# Nanobody variants against a bacterial cytotoxin

Target, a bacterial cytotoxin (possibly one domain of it): MQVRDRVKKTLRLLADNPHHPSLRMKKMEGTADIWEVWVSMDMRITFQIRSDVLVLRKVGKHDILKNP

Starting nanobody, numbered sequentially along the chain: QVQLQESGGGLVQAGGSLTLSCAVSGLTFIIKTTGWFRQAPGKEREFVAAIRTGSGSTYYTDSVKGRFTISRDNAKNTVFLQMNSLKPEDTAVYYCAATRFVLRNVPGNDSVYLYWGQGTQVTVSS

The predicted pose of the binder on its target:
């Protein structure tokens, strides 16, 4: 299964329902307002929430959480 | 619910110029970033340029900086790619792509673009 397809599926779900349990959305400790969701066991997306807009920061393996 | 249509491709000699257009239709108000990607035969699709709808911030891959300019006409929901000083290496199918996300550190990641056009051929001859 291709990582790109999983990322796209995750982003569509994030856009439709950011509170869906499979996303495992949480605010990252030590940051102002950076959030993470799970794409898979080893893949994450980091983003910020503004009013009615999601600001995507990084997409990648969980190493991105060192500098989200 | 969002449709993208590229136009303006063609055959041009090296050193020449060409302007590509991407008409965005449907639920256009949800689009926050529009970009261009290109794919040469036998190669992976690569990022070219992107523009944010709101701020107008632009992003370019290194190989096109100074030669290509991305711009947007807000009134017509149309994004342009002005390509100057074209090289044979610029030969590719150029795709318009769009997303409902503001992209901070990932404008070149094609997985974050949810809507795609069919592409327009650009051929640069020596």
């Amino acid at each position: 299964m291709q990582v790109r397809d999983r990322v796209k599926k995750t982003l569509r779900l994030l856009a439709d329902n950011p509170h869906h349990p499979s996303l495992r959305m949480k605010k990252m400790e030590g940051t102002a307002d950076i959030w993470e969701v799970w794409v898979s066991m080893d893949m994450r997306i980091t983003f910020q929430i503004r009013s009615d807009v999601l600001v995507l920061r990084k997409v990648g393996k969980h190493d991105i959480l060192k500098n989200p | 619910q969002v449709q993208l249509q590229e136009s303006g491709g063609g055959l041009v000699q090296a050193g020449g110029s060409l302007t590509l257009s991407c008409a965005v239709s449907g639920l256009t108000f949800i689009i926050k970033t529009t970009g261009w990607f290109r794919q040469a035969p036998g190669k992976e699709r690569e990022f070219v340029a992107a523009i944010r709808t709101g701020s107008g911030s632009t992003y370019y891959t290194d190989s096109v900086k100074g030669r290509f300019t991305i711009s947007r006409d807000n009134a017509k929901n149309t994004v342009f790619l002005q390509m100057n000083s074209l090289k044979p290496e610029d030969t590719a199918v150029y795709y318009c792509a769009a997303t409902r996300f503001v992209l901070r550190n990932v404008p070149g990641n094609d997985s974050v673009y949810l809507y795609w056009g069919q592409g327009t051929q650009v051929t640069v001859s020596s």

All structures and outcomes described here are predictions from a structural model, unverified by measurement.

Variant 1. R104K and S111E change the nanobody's CDR3. R104 lies against target R57 and hydrogen-bonds to target Q48 and the L56 backbone, while S111 rests on the target's helical R4 and V7. The prediction is an affinity gain. K104 keeps the backbone bond but loses Q48, E111 forms a salt bridge with R4, and binder R100 gains one with target D16. Better charge pairing probably helps, though neither change is tested alone. Both carry forward into the template, the best design so far.

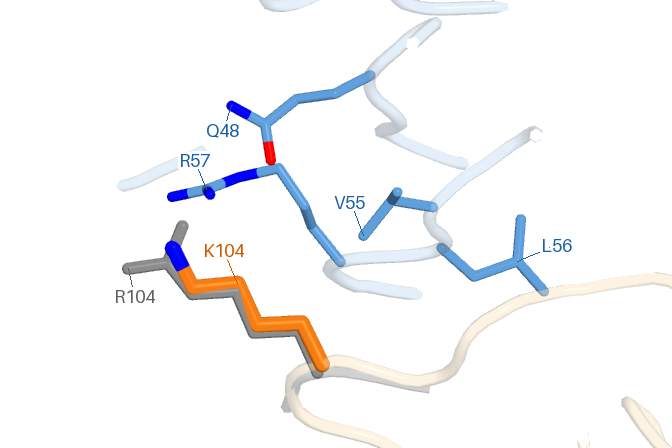
R104K beside target Q48, V55, L56 and R57, with the old side chain gray, the new one orange and target residues blue. Throughout, dashed lines are the polar contacts of just the one model drawn; the text follows the consensus of the predictions, so the two can differ.

Variant 2. F101L and L103I alter hydrophobic CDR3 residues. F101 sits among target L11, L14, A15, L54 and L56, between helix and strand, and L103 touches L56. The target is predicted to associate far less readily with this variant than with the template. No reliable binding geometry emerges. Both replacements are still hydrophobic, so size and shape may matter here.

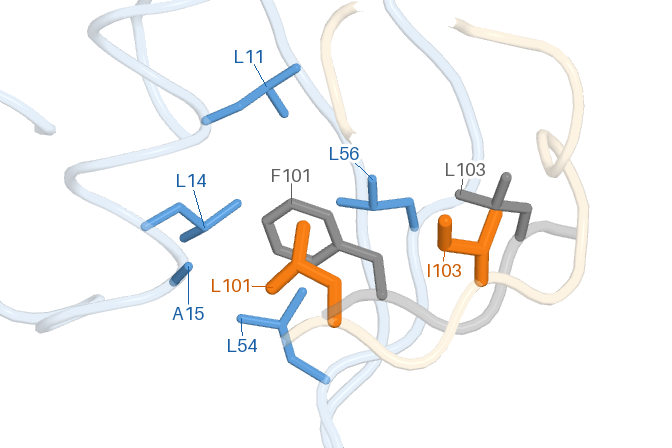
F101L and L103I with target L11, L14, A15, L54 and L56.

Variant 3. N109I and E111R, in CDR3, replace an asparagine that grazes target V59 and the glutamate paired with target R4. This variant is expected to bind far less avidly than the template. I109 finds no steady partner, and R111 still touches R4 and V7 but loses the salt bridge. Setting one arginine against another plausibly contributes.

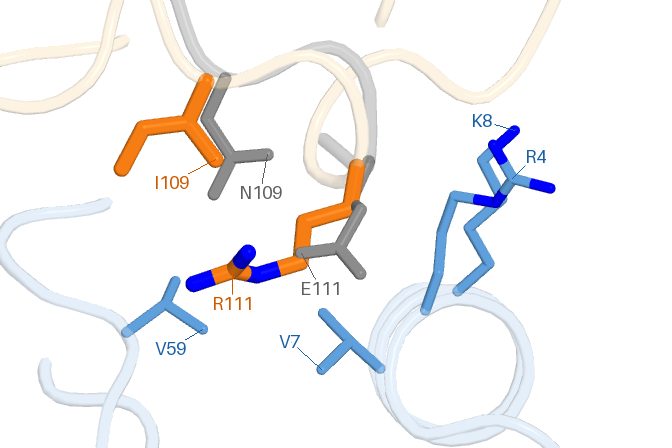
N109I and E111R with target R4, V7, K8 and V59.

Variant 4. F101R and N105Y replace the ring in the target's leucine-rich patch and a CDR3 asparagine now hydrogen-bonded to the backbone of target R57. Predicted binding worsens sharply. The model cannot place the nanobody with confidence. Burying a charge among leucines is probably costly, although the tyrosine may share the blame.

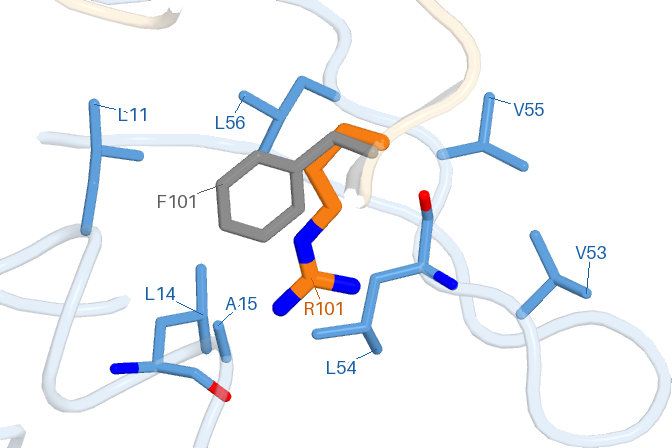
F101R, overlaid on the template's pose, with target L11, L14, A15, L54 and L56.

Variant 5. V102G and L114Q both fall in CDR3. V102 touches target V53 and V55 and forms backbone hydrogen bonds with the strand at L54 and L56, while L114 only brushes target L11 and R12. In silico, this looks like an upgrade. G102 keeps the backbone bonds, Q114 stays marginal, and binder V106 settles against target L56, R57 and K58. Glycine's flexibility may let the loop seat better, though its effect is not isolated. Both changes join the template.

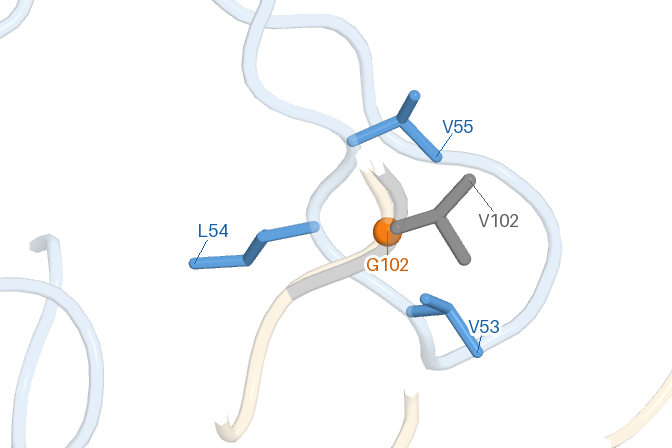
V102G with target V53, L54 and V55.

Variant 6. F101A and V112T change CDR3 residues that both contact target L11 and L56. As modeled, the pair appears to impair binding severely. The complex has no dependable arrangement. Alanine removes the ring and threonine adds a hydroxyl, so both probably weaken the same hydrophobic cluster.

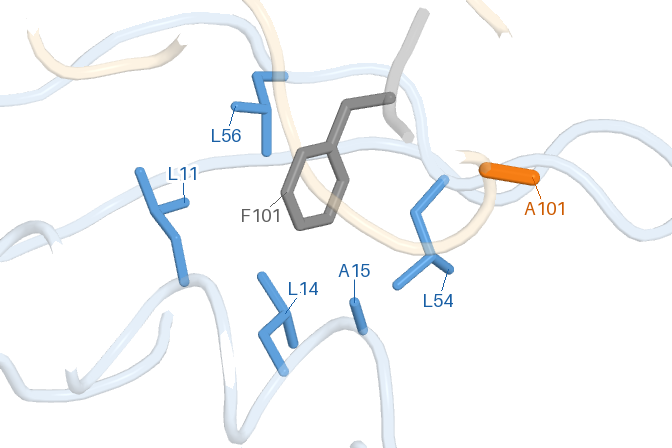
F101A, overlaid on the template's pose, with target L11, L14, A15, L54 and L56.

Variant 7. R100S and F101W replace the CDR3 arginine that touches target A15 and pairs with D16, along with the phenylalanine next to it. The prediction is a large affinity loss. The nanobody's position becomes uncertain. Serine cannot keep the salt bridge, and tryptophan may be too large for the space between helix and strand.

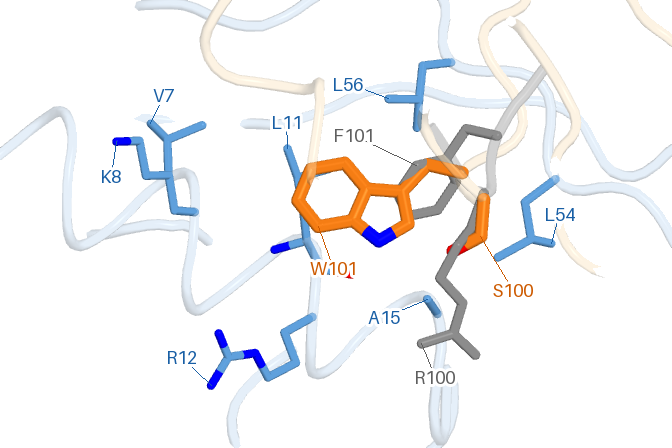
R100S and F101W, overlaid on the template's pose, with target L11, R12, A15, L54 and L56.

Variant 8. F101V and D110W replace the ring among the target's leucines and a CDR3 aspartate that forms a salt bridge with target R4. Association is expected to be much weaker than with the template. No trustworthy complex results. Valine probably underfills the patch, while tryptophan removes a charge that complements R4.

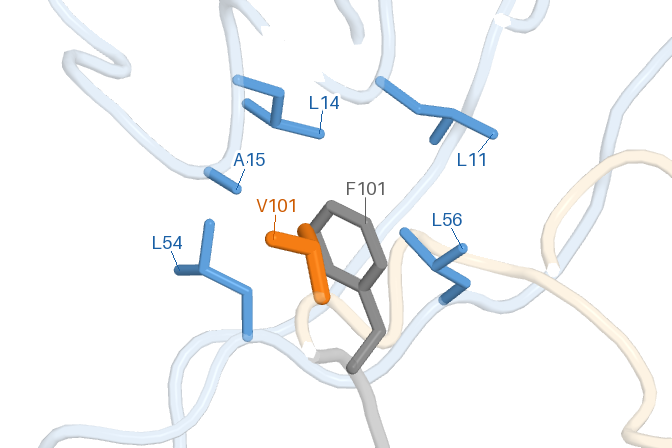
F101V, overlaid on the template's pose, with target L11, L14, A15, L54 and L56.

Variant 9. G102R and E111P change the glycine bonded to the backbone of target L54 and L56 and the glutamate that meets target R4 and V7. The variant is predicted to bind far less avidly than the template. Its placement is unresolved. Arginine may crowd the strand pairing, and proline both removes the charge and constrains the loop.

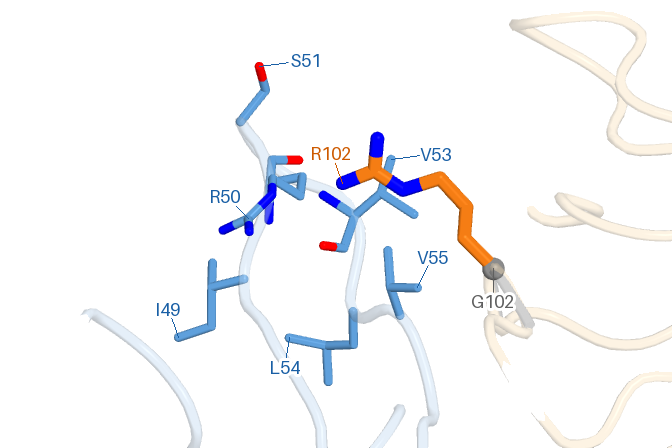
G102R, overlaid on the template's pose, with target R50, S51, V53, L54 and V55.

Variant 10. R52K alters a CDR2 residue that skims target V53 and V55, and R100Y replaces the partner of target A15 and D16. Binding worsens greatly in the prediction. The model settles on no convincing pose. Losing the D16 salt bridge seems a likelier cause than the conservative CDR2 change, but the two are not separated.

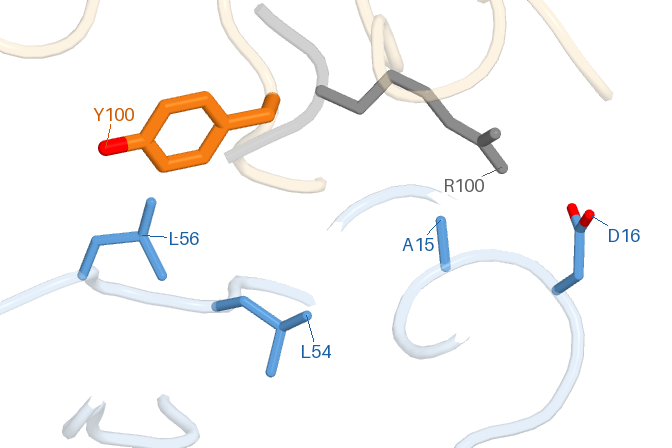
R100Y with target A15, D16, L54 and L56.

Variant 11. E111D shortens the acid that contacts target R4 and V7, and Q114A trims a residue in faint contact with target L11. The computed result looks like a major downgrade. The nanobody shifts: D111 pairs with target K8 and R12, and A114 meets target A15 and D16. Binder R100 loses its D16 salt bridge and F101 loses target L11. Glutamate's reach may help hold the original alignment, and the new salt bridges apparently do not compensate for leaving it.

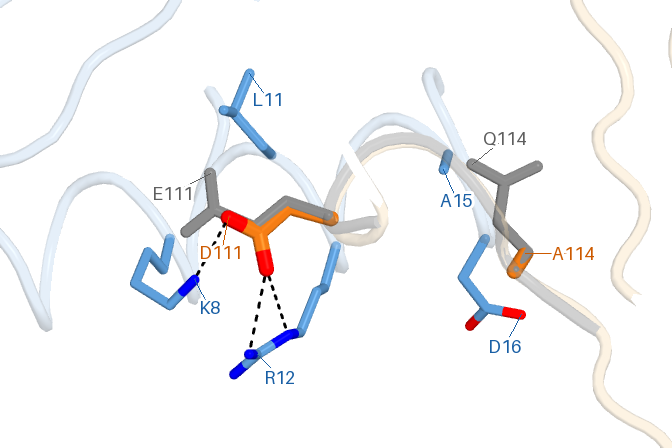
E111D and Q114A with target K8, L11, R12, A15 and D16, the template overlaid on the variant's pose.

Variant 12. F101L and V112H replace the binder residues that share target L11 and L56. In the model, they appear to impair binding heavily. No clear binding mode remains. Leucine lacks the ring's broad face, and the larger, more polar histidine probably suits this greasy surface poorly.

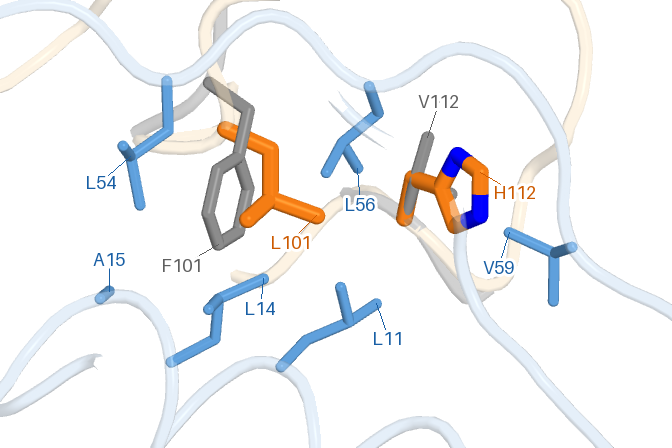
F101L and V112H, overlaid on the template's pose, with target L11, A15, L54, L56 and V59.

Variant 13. F101Y adds a hydroxyl to the ring in the target's hydrophobic patch, and D110Y replaces an acid paired with target R4. Predicted affinity falls steeply. The nanobody cannot be docked reliably. The hydroxyl may lack a partner among the leucines, but the loss of D110's charge could also explain the result.

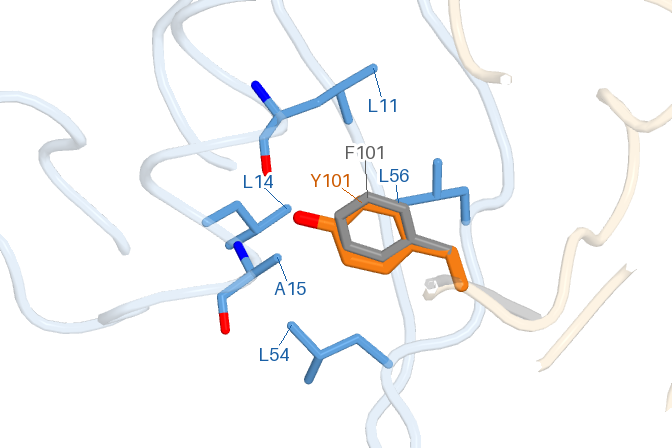
F101Y, overlaid on the template's pose, with target L11, L14, A15, L54 and L56.

Variant 14. R100M and L103M replace the binder's contacts with target A15 and D16 and with target L56, respectively. The variant is predicted to associate much less readily than the template. Its orientation on the target is undetermined. Methionine retains much of arginine's length without the charge, which again suggests a role for the D16 salt bridge, though L103M may contribute.

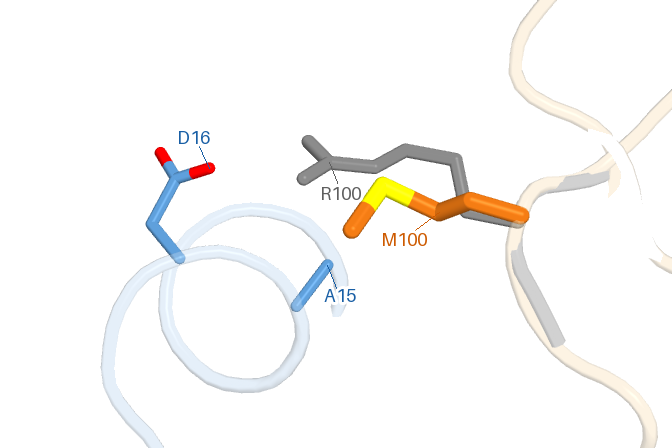
R100M, overlaid on the template's pose, with target A15 and D16.

Variant 15. N105E and V106D put acids in CDR3 beside target L56, R57 and K58, which N105 now touches lightly and V106 more fully. This variant is predicted to bind less avidly than the template. E105 forms a salt bridge with R57 and contacts K58, but D106 keeps only a glancing contact with R57. The lost valine packing may outweigh the new charge pair.

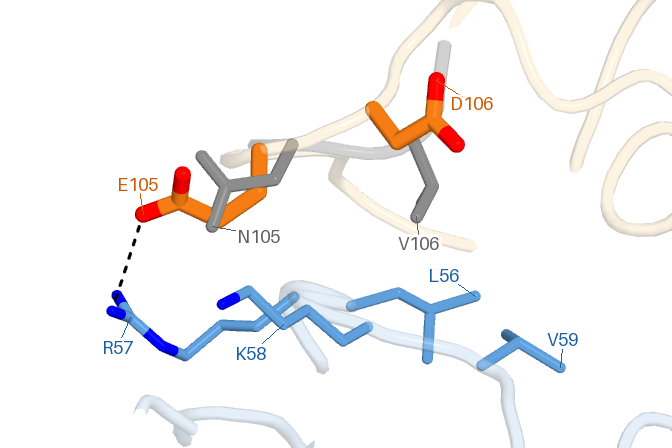
N105E and V106D with target L56, R57, K58 and V59.

Variant 16. K32F changes a CDR1 lysine resting on target V53, and N105S shortens the asparagine near target L56, R57 and K58. Modeled binding worsens considerably. F32 still meets V53 and S105 remains peripheral, while binder V106 loses target R57 and E111 loses target V7. These modest differences do not explain so large a drop.

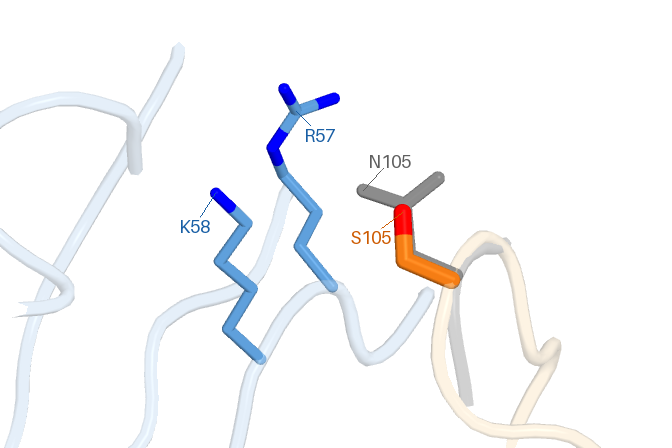
N105S with target R57 and K58.

Variant 17. G102R and N105Y enlarge the glycine paired with the target's strand and the asparagine at the edge of target L56, R57 and K58. In silico, this looks like a steep downgrade. The model finds no credible placement. Bulk along the strand may obstruct backbone pairing, but either change could be responsible.

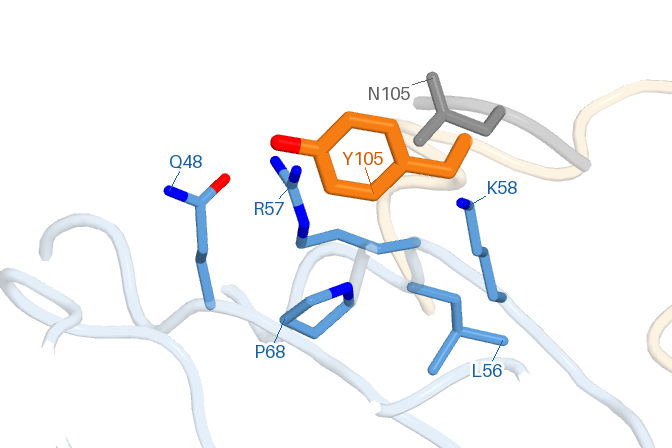
N105Y, overlaid on the template's pose, with target Q48, L56, R57, K58 and P68.

Variant 18. N105D and N109L replace CDR3 asparagines that lightly touch target L56, R57 and K58 and target V59, respectively. As modeled, they appear to enhance binding. L109 rests firmly against V59, D105 stays in light contact, and binder E111 trades target V7 for K8. The added hydrophobic contact and a short acid near basic residues could each help. Both changes enter the template.

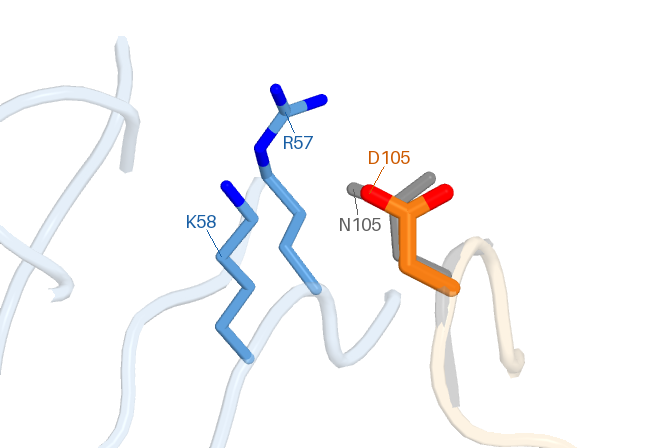
N105D with target R57 and K58.

Variant 19. L103F enlarges the residue against target L56, and D105E lengthens the acid near target L56, R57 and K58. The prediction is a large affinity loss. F103 still touches L56, but E105 has no stable contact, and binder V106 loses all of its partners on that strand. The extra bulk may lift this part of the loop away.

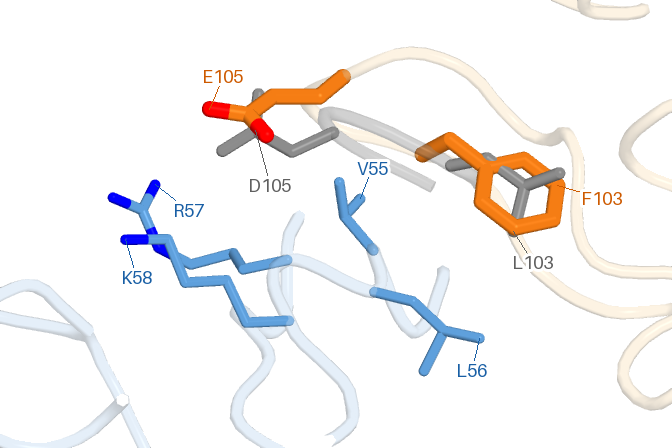
L103F and D105E with target V55, L56, R57 and K58.

The best design is variant 18, which carries V102G, R104K, N105D, N109L, S111E and L114Q. It has a confidently modeled interface and is predicted to bind far better than the starting nanobody.

Final sequence: QVQLQESGGGLVQAGGSLTLSCAVSGLTFIIKTTGWFRQAPGKEREFVAAIRTGSGSTYYTDSVKGRFTISRDNAKNTVFLQMNSLKPEDTAVYYCAATRFGLKDVPGLDEVYQYWGQGTQVTVSS

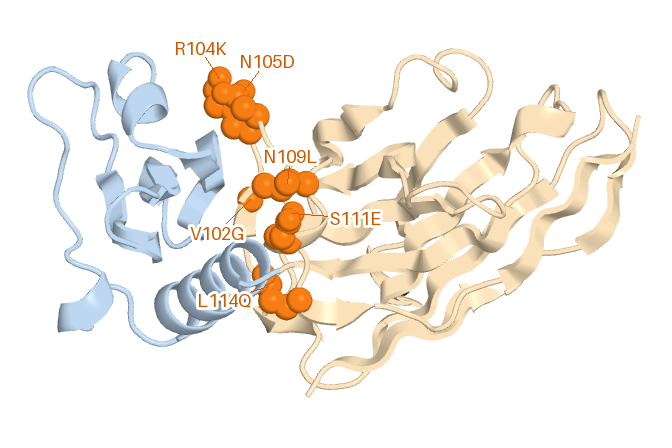
The whole final complex, with the target pale blue, the nanobody pale orange and side chains that differ from the start as orange spheres.

The predictions favor a CDR3 that pairs with the target's strand and covers the hydrophobic patch between strand and helix. Binder F101 is central, contacting target L11, L14, A15, L54 and L56, with L103 and V112 alongside. Every variant replacing F101 fares far worse, although each carries a second change. G102 and K104 supply backbone hydrogen bonds, while nonpolar V106 and L109 follow the strand from target L56 to V59.

Around this core, the predictions favor complementary charges: binder R100 for target D16, and binder D110 and E111 for target R4. Aspartate is the preferred residue at binder position 105, and lysine at 32 is worth keeping against target V53. The predictions disfavor removing those charge pairs, shortening or reversing the acid at 111, putting polar groups into the hydrophobic cluster, and adding bulk at 102, 103 or 105. A new salt bridge appears to be a poor trade when it costs packing at F101 or V106.